The target is a pentapeptide repeat-containing protein from the methanotrophic gill symbiont of Bathymodiolus japonicus, and the sequence here may be just one domain of it. The site is a run of loop residues near its N-terminus, mixing hydrophobic and polar side chains.

Target sequence: MNRKMKHKICLSSTDMSNTIIVNTDLSNAVLIDTDLIYTDLSGTDLSHADLTCANLTGCILHGTNLTGTDLRGAILTRAKYTPEQIESAITDETTIF

Starting design, a 94-residue minibinder: QPSLFLEGGANLVIVKVPPGTDEDVLKKVRKFRSDVQKVLNDEDLSVDEKVEKILKLIEDFKEELSGYPVEVERKGENEFVVYVPAYNIWIFIQ

The predicted pose of the binder on its target:
Amino acid sequence: MNRKMKHKICLSSTDMSNTIIVNTDLSNAVLIDTDLIYTDLSGTDLSHADLTCANLTGCILHGTNLTGTDLRGAILTRAKYTPEQIESAITDETTIF
Amino acid sequence: QPSLFLEGGANLVIVKVPPGTDEDVLKKVRKFRSDVQKVLNDEDLSVDEKVEKILKLIEDFKEELSGYPVEVERKGENEFVVYVPAYNIWIFIQ
């Protein structure tokens, strides 16, 4: 194999509130229990990322790729997203909107 | 002192800003972040070329904020912390 697999980006249990992380590849990232309150994630690829129990309150998700993103237990209160984005993600009755 | 560094070469620029930060300052910070992120993402650049370009972008950013101190700490080969004390803005380049 001529390309080594890199470590997943892991930000679990981190205070990422009020950050700007736009147009960034965070696919497959581990963001469990991450505090992302008021974070600008516009255009960021979060496909297949683990955002279980993350706090996304007030996040901006314009153009964010949520395909296969695990949002179970996550809080998206006042976040800016489209229904199509949520439909592409993994949610259940514990996801708060 | 917040630290948002990841191990393993994340190719990620993280900006931490206080709520209510002046919009003119945010515009400059967002442009700086965008320019650095493009350098990190450029697969045609060597690590040395990326560092050279990032250092120039940091100097340009300092000039954009003339009149306000900008603190720069190099944490590794291509890893930097840029801090703007007057606005409590932290920029992690990795």
């Amino acid at each position: 194999m001529n390309r080594k697999m890199k470590h997943k980006i892991c930000l679990s249990s981190t205070d990422m509130s009020n950050t700007i992380i736009v147009n960034t590849d965070l696919s497959n990232a581990v963001l469990i229990d991450t505090d992302l309150i008021y974070t600008d994630l516009s255009g960021t690829d979060l496909s297949h990322a683990d955002l279980t129990c993350a706090n996304l309150t007030g996040c901006i998700l314009h153009g964010t790729n949520l395909t296969g993103t695990d949002l179970r237990g996550a809080i998206l209160t006042r976040a800016k997203y489209t229904p199509e984005q949520i439909e592409s993600a993994i949610t259940d009755e514990t996801t708060i909107f | 002192q917040p630290s948002l560094f990841l191990e393993g070469g994340a190719n990620l620029v993280i900006v931490k800003v206080p709520p209510g930060t002046d919009e003119d300052v945010l515009k400059k910070v967002r442009k700086f972040r965008s320019d650095v992120q493009k350098v990190l993402n450029d697969e045609d650049l060597s690590v040395d070329e990326k560092v050279e370009k990032i250092l120039k972008l940091i100097e340009d950013f300092k000039e954009e904020l003339s009149g306000y101190p900008v603190e720069v700490e190099r944490k590794g080969e291509n890893e930097f912390v840029v801090y703007v004390p007057a606005y409590n803005i932290w920029i992690f380049i990795q």

All structures and outcomes here are computed, and none has been confirmed by experiment.

At the start, the binder's first strand lies along the site. Binder Val15 and Val17 form backbone hydrogen bonds with target Ile20 and Asn18, while binder Lys16 pairs with target Asp15. Binder Leu4, Leu6 and Ile14 rest against a patch made of target Ile9, Leu11, Met16 and Thr19. From the binder's first helix, Arg30 reaches target Ile20 and Asp40, and Arg33 reaches the stretch from target Ile20 to Thr24.

Every replacement is in the binder. Each step is made on the current lead, meaning the best design so far, and is compared with it.

Q: What does V15Y do in the binder's first strand?

A: It is expected to hurt, and it is dropped. Binder Val15 both hydrogen-bonds to the backbone of target Ile20 and leans on that residue. With tyrosine, the model cannot place the binder reliably. Valine is compact and suits a strand, so a plausible reading is that a large ring does not fit where the two backbones meet.

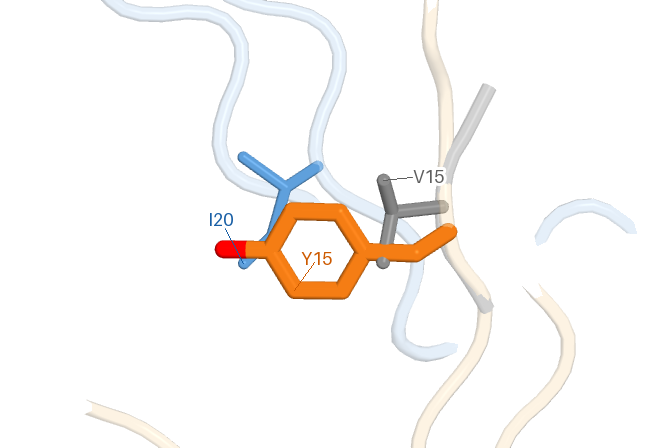
V15Y beside target Ile20, with the old side chain in gray, the new one in orange and the target in blue. These views use one predicted model apiece and draw its polar contacts as dashes; the description keeps to bonds found in a majority of the models.

Q: How does the neighboring replacement K16S fare?

A: The design is less likely to bind, by the model, so lysine stays. Binder Lys16 makes a salt bridge with target Asp15, hydrogen-bonds to target Ser17 and lies against target Thr19. The serine variant has no dependable pose. Serine probably lacks the reach and charge needed here.

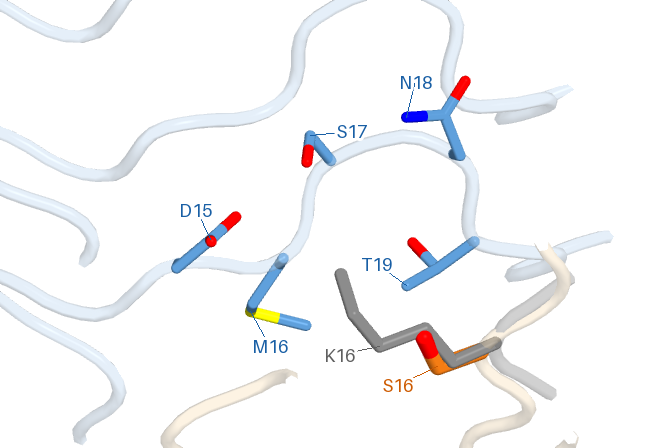
K16S with target residues Asp15 through Thr19.

Q: What follows from V15W/R30M?

A: This pair is expected to hurt and is set aside. Again the binder's placement is uncertain. Tryptophan puts a still larger ring where binder Val15 meets target Ile20, and methionine cannot form the salt bridge that binder Arg30 makes with target Asp40. The result agrees with V15Y, though either replacement could contribute.

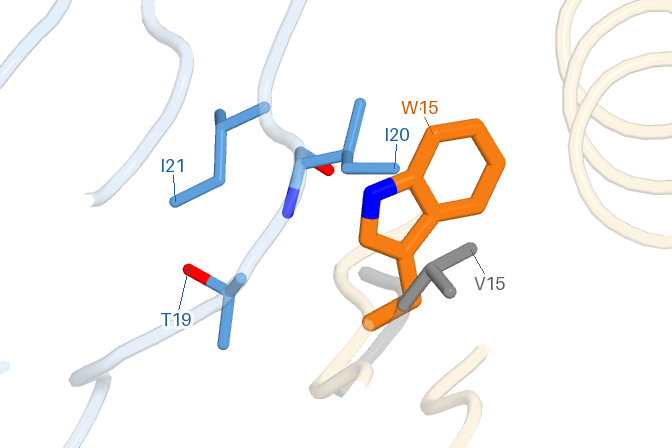
V15W with target Thr19, Ile20 and Ile21.

Q: What about V17I/R33Q, in a loop and the first helix?

A: The predicted chance of binding hardly moves, and the current lead stands. Binder Ile17 keeps the backbone bond to target Asn18 and adds contact with target Ile20. Binder Arg33 hydrogen-bonds to target Thr24 and the backbone of Ile20 and Val22, whereas the shorter Gln33 keeps only the Val22 bond. Binder Gln37 now bonds to target Thr24, so gains may offset losses.

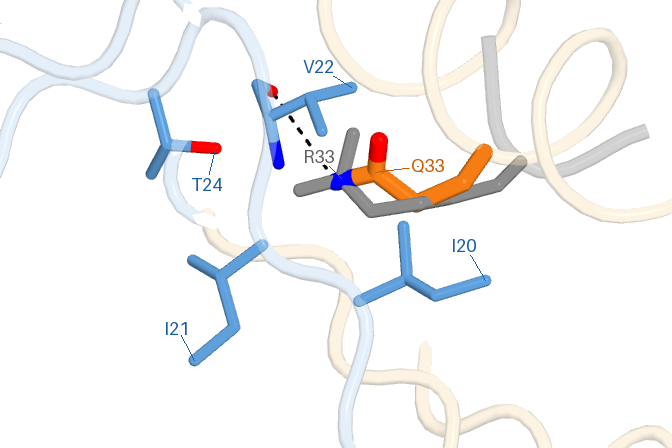
R33Q with target Ile20, Ile21, Val22 and Thr24.

Q: What happens with R33A alone?

A: It is expected neither to help nor to hurt, and it is not kept. Binder Ala33 has no lasting contact with the target, so the arginine's whole network is gone. However, binder Gln37 again takes up target Thr24, and binder Asn41 bonds to the backbone of target Asn23. Other polar groups on the binder seem able to compensate, so a well-connected residue need not be indispensable.

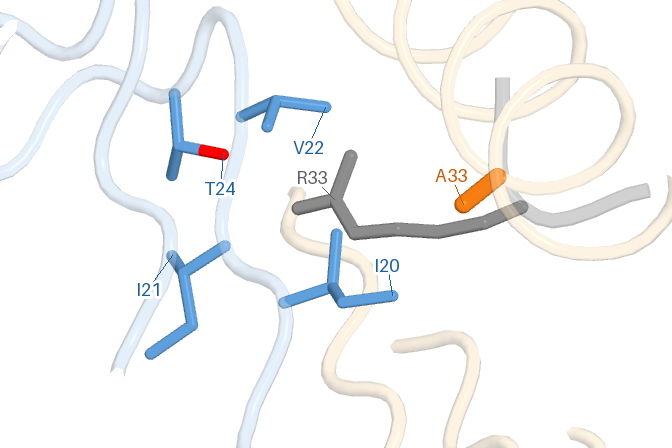
R33A with target Ile20, Ile21, Val22 and Thr24.

Q: How does G9N/R33Q compare?

A: By the model, it is about as likely to bind as the current lead, which remains the starting design. Binder position 9, in a loop, makes no consistent contact as glycine or asparagine. Binder Gln33 sits against target Ile21 and Val22 and bonds to the Val22 backbone, while binder Gln37 once more covers target Thr24.

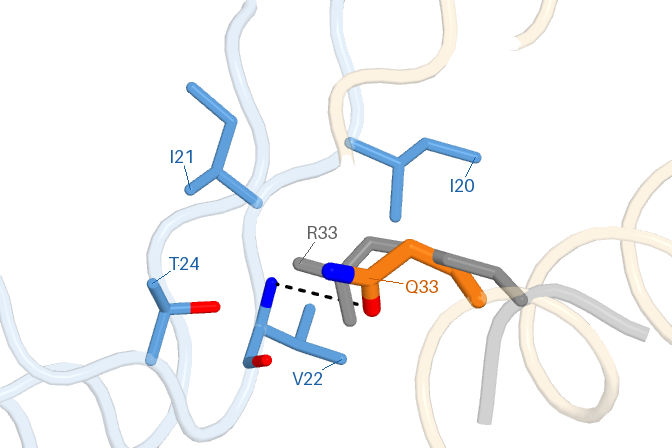
R33Q with target Ile20 through Val22, and Thr24.

Q: What is the effect of K16R/R30T?

A: Little change in binding is predicted, and the pair is left behind. Binder Arg16 loses lysine's bonds to target Ser17 but keeps the salt bridge with target Asp15 and the contact with Thr19, adding a bond to the Asp15 backbone. Taken with K16S, this suggests that a long, positive side chain is what counts. Binder Thr30 gives up the salt bridge to target Asp40 and only grazes target Ile20 and Val22, so that bridge appears dispensable, at least in this combination.

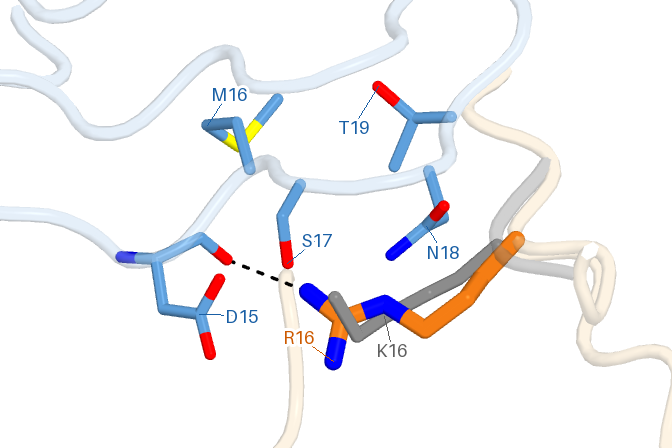
K16R with target residues Asp15 through Thr19.

Q: What does R30Y do in the first helix?

A: It is expected to help, and this design becomes the current lead. Binder Arg30 touches target Ile20 and forms a salt bridge with Asp40. Binder Tyr30 covers both target Ile20 and Val22, and hydrogen-bonds to Asp40. Tyrosine seems to suit this mixed surface, with a ring for the hydrophobic pair and a hydroxyl for the carboxylate.

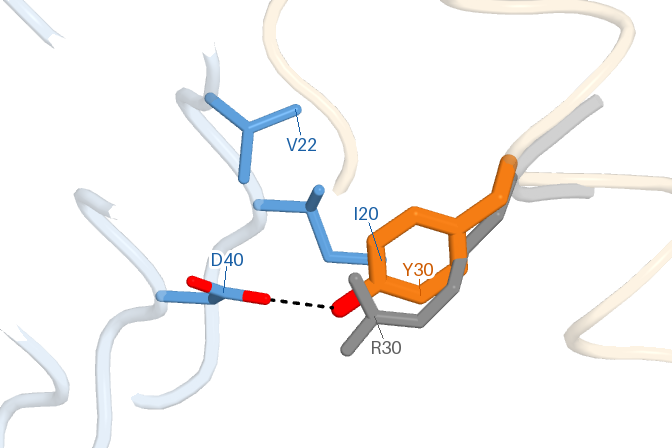
R30Y with target Ile20, Val22 and Asp40.

Q: What about V81L, in the binder's third strand?

A: The model makes this design more likely to bind, and Leu81 joins Tyr30 in the current lead. Neither valine nor leucine keeps up any contact with the target, so the contacts do not explain the gain. An effect on the binder's own packing is possible.

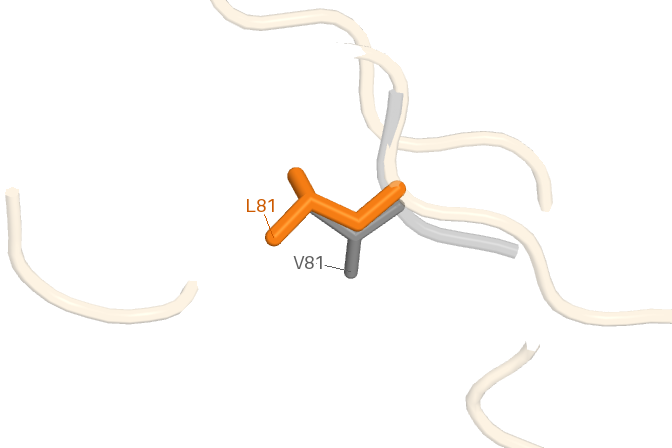
V81L, with no target residue near enough to be drawn.

Q: How does G8N/Y30E turn out?

A: It is expected to hurt badly and is discarded. The model finds no trustworthy placement for the binder. Glutamate removes binder Tyr30's ring from target Ile20 and would put a negative charge near target Asp40, so repulsion is a reasonable suspect. Binder Gly8 has no regular target contact, but replacing it could alter its loop, and the two effects cannot be separated.

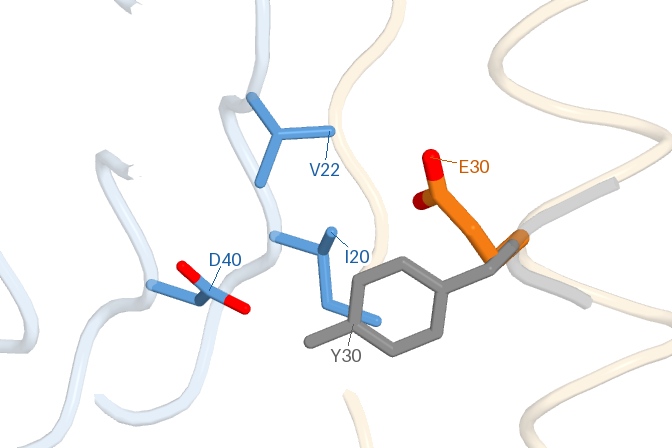
Y30E with target Ile20, Val22 and Asp40.

Q: What comes of Y30R/R33H?

A: The design is far less likely to bind, by the model, and the current lead is unchanged. Binder Arg30 regains its salt bridge with target Asp40. Binder His33 keeps the backbone bonds to target Ile20 and Val22 but leaves Thr24 to binder Gln37, and binder Val17 loses a contact it had with target Ile20. Undoing R30Y probably accounts for some of the drop. Histidine may add to it, although the surviving contacts hardly explain so large a loss.

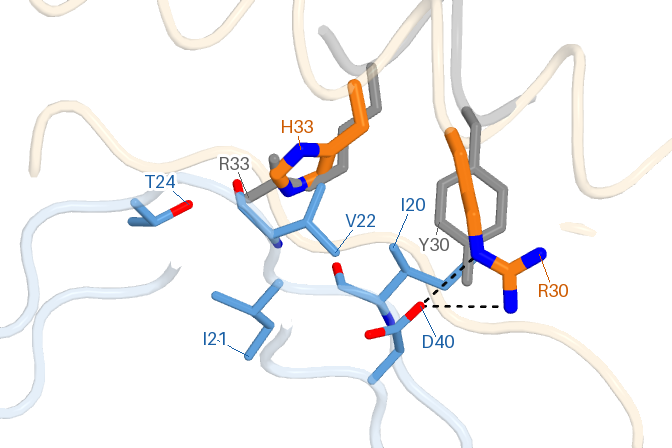
Y30R/R33H with target Ile20, Ile21, Val22, Thr24 and Asp40.

Q: What do L4N/K50Y do, in the N-terminal loop and second helix?

A: Together they are expected to hurt, so neither is retained. Binder Leu4 rests on target Met16, but the polar Asn4 merely brushes target Thr14. Binder Tyr50 meets target Arg3, where lysine had no lasting contact. The pose shifts: binder Phe5 moves onto target Asp15 and Met16, while binder Leu6 leaves target Leu11 and binder Val17 leaves target Ile20. Either the loss of a hydrophobic anchor or the new tyrosine contact could drive this.

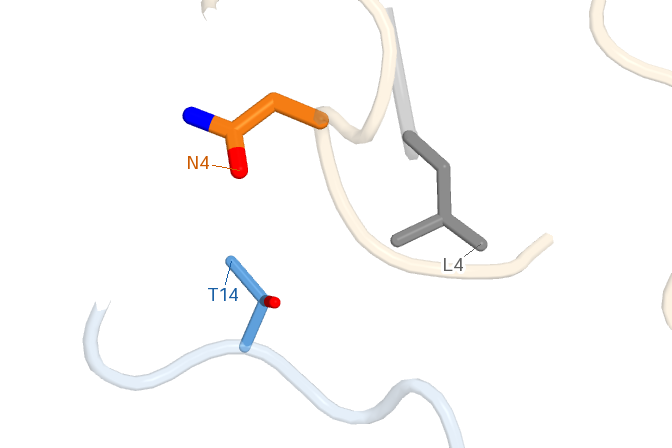
L4N with target Thr14, the old binder being overlaid on the new pose.

Q: How does A10Q/Q37R perform?

A: By the model, binding becomes less likely, and the pair is dropped. Binder Ala10 lightly touches target Ile9, and Gln10 loses even that. Binder Arg37 trades glutamine's faint contact with target Thr24 for a bond to the backbone of target Asn23, while binder Arg33 comes off target Ile20. The new bond apparently does not repay the losses, but neither replacement can be singled out.

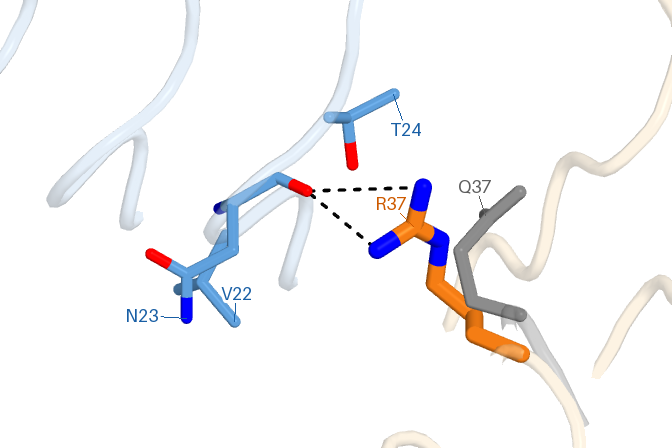
Q37R with target Val22, Asn23 and Thr24.

Q: What is the outcome of R33F?

A: It is expected to hurt greatly, so arginine stays. Binder Phe33 lies against target Ile20, Ile21 and Val22 but makes none of arginine's hydrogen bonds. Their loss alone is an incomplete explanation, since alanine was tolerated in the starting design. A rigid, nonpolar ring may crowd the site or screen backbone groups from water, whereas alanine leaves room and glutamine can bend and bond. The neighboring binder Tyr30, absent from those earlier variants, may also matter.

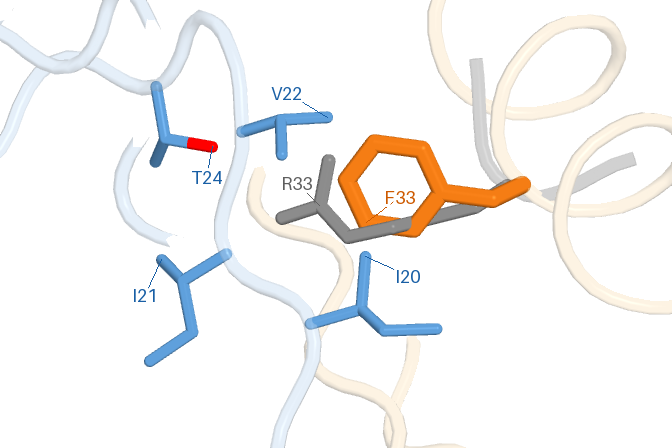
R33F with target Ile20, Ile21, Val22 and Thr24.

Q: What does G9N/A10P do to the loop before the first strand?

A: It is expected to help, and both replacements enter the current lead. Binder Pro10 settles against target Ile9, which alanine only skims. Binder Asn9 has no regular partner, losing glycine's fleeting contact with target Lys6. Proline offers a nonpolar ring and may stiffen the loop, which makes it a tempting explanation, but it is never tested alone.

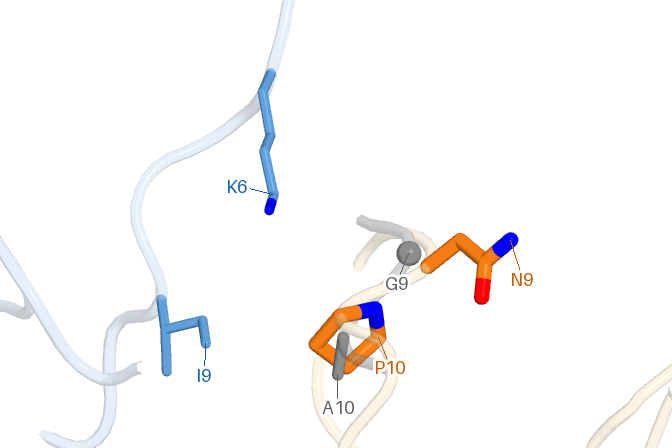
G9N/A10P with target Lys6 and Ile9.

Q: What about D35K/E79K, in the first helix and third strand?

A: This design is more likely to bind, by the model, and becomes the current lead. Neither binder position holds a contact with the target before or after, so contacts offer no explanation. Swapping two acids for lysines makes the binder more positive, which might favor a site with target Asp15 and Asp40, but that is conjecture.

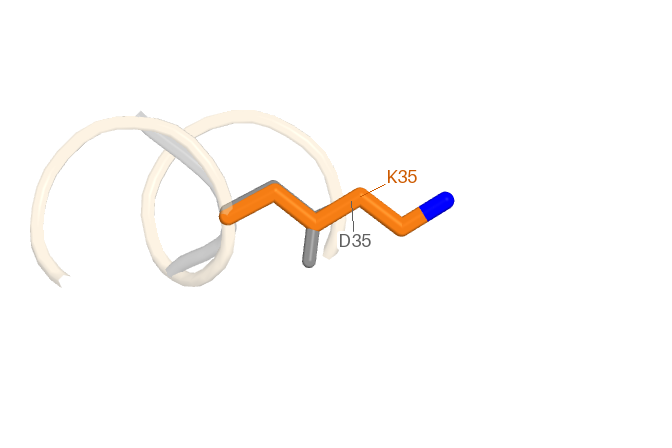
D35K, with no target residue close enough to appear.

This last design, carrying G9N/A10P/R30Y/D35K/E79K/V81L, is the best overall. By the model, it is far more likely to bind than the starting design, and its interface is predicted with confidence.

Final sequence: QPSLFLEGNPNLVIVKVPPGTDEDVLKKVYKFRSKVQKVLNDEDLSVDEKVEKILKLIEDFKEELSGYPVEVERKGENKFLVYVPAYNIWIFIQ

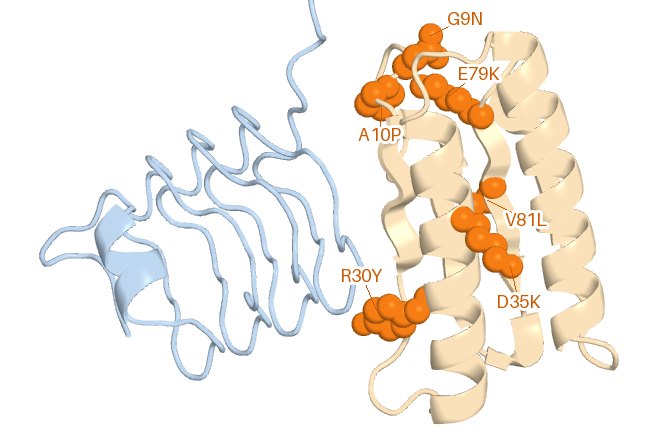
The whole final complex, with the target in pale blue, the binder in pale orange and the side chains that differ from the start as orange spheres.

For this target, the predictions favor a binder strand whose Val15 and Val17 bond to the backbone of target Ile20 and Asn18. Binder position 15 does best with compact valine, and position 16 with a long, positive side chain facing target Asp15. Nonpolar residues at binder positions 4, 6, 10, 12 and 14 cover target Ile9, Leu11, Met16 and Thr19. On the helix, tyrosine is favored at position 30, spanning target Ile20, Val22 and Asp40. Arginine serves at position 33, though glutamine and alanine are tolerated in the starting design. Away from the interface, the model also prefers binder Leu81 and the Lys35/Lys79 pair.

The predictions argue against large rings at binder position 15, serine at 16 and phenylalanine at 33. With less certainty, because these come in pairs, they also discourage an acid at 30, histidine at 33, arginine at 37 and polar replacements at 4 and 10.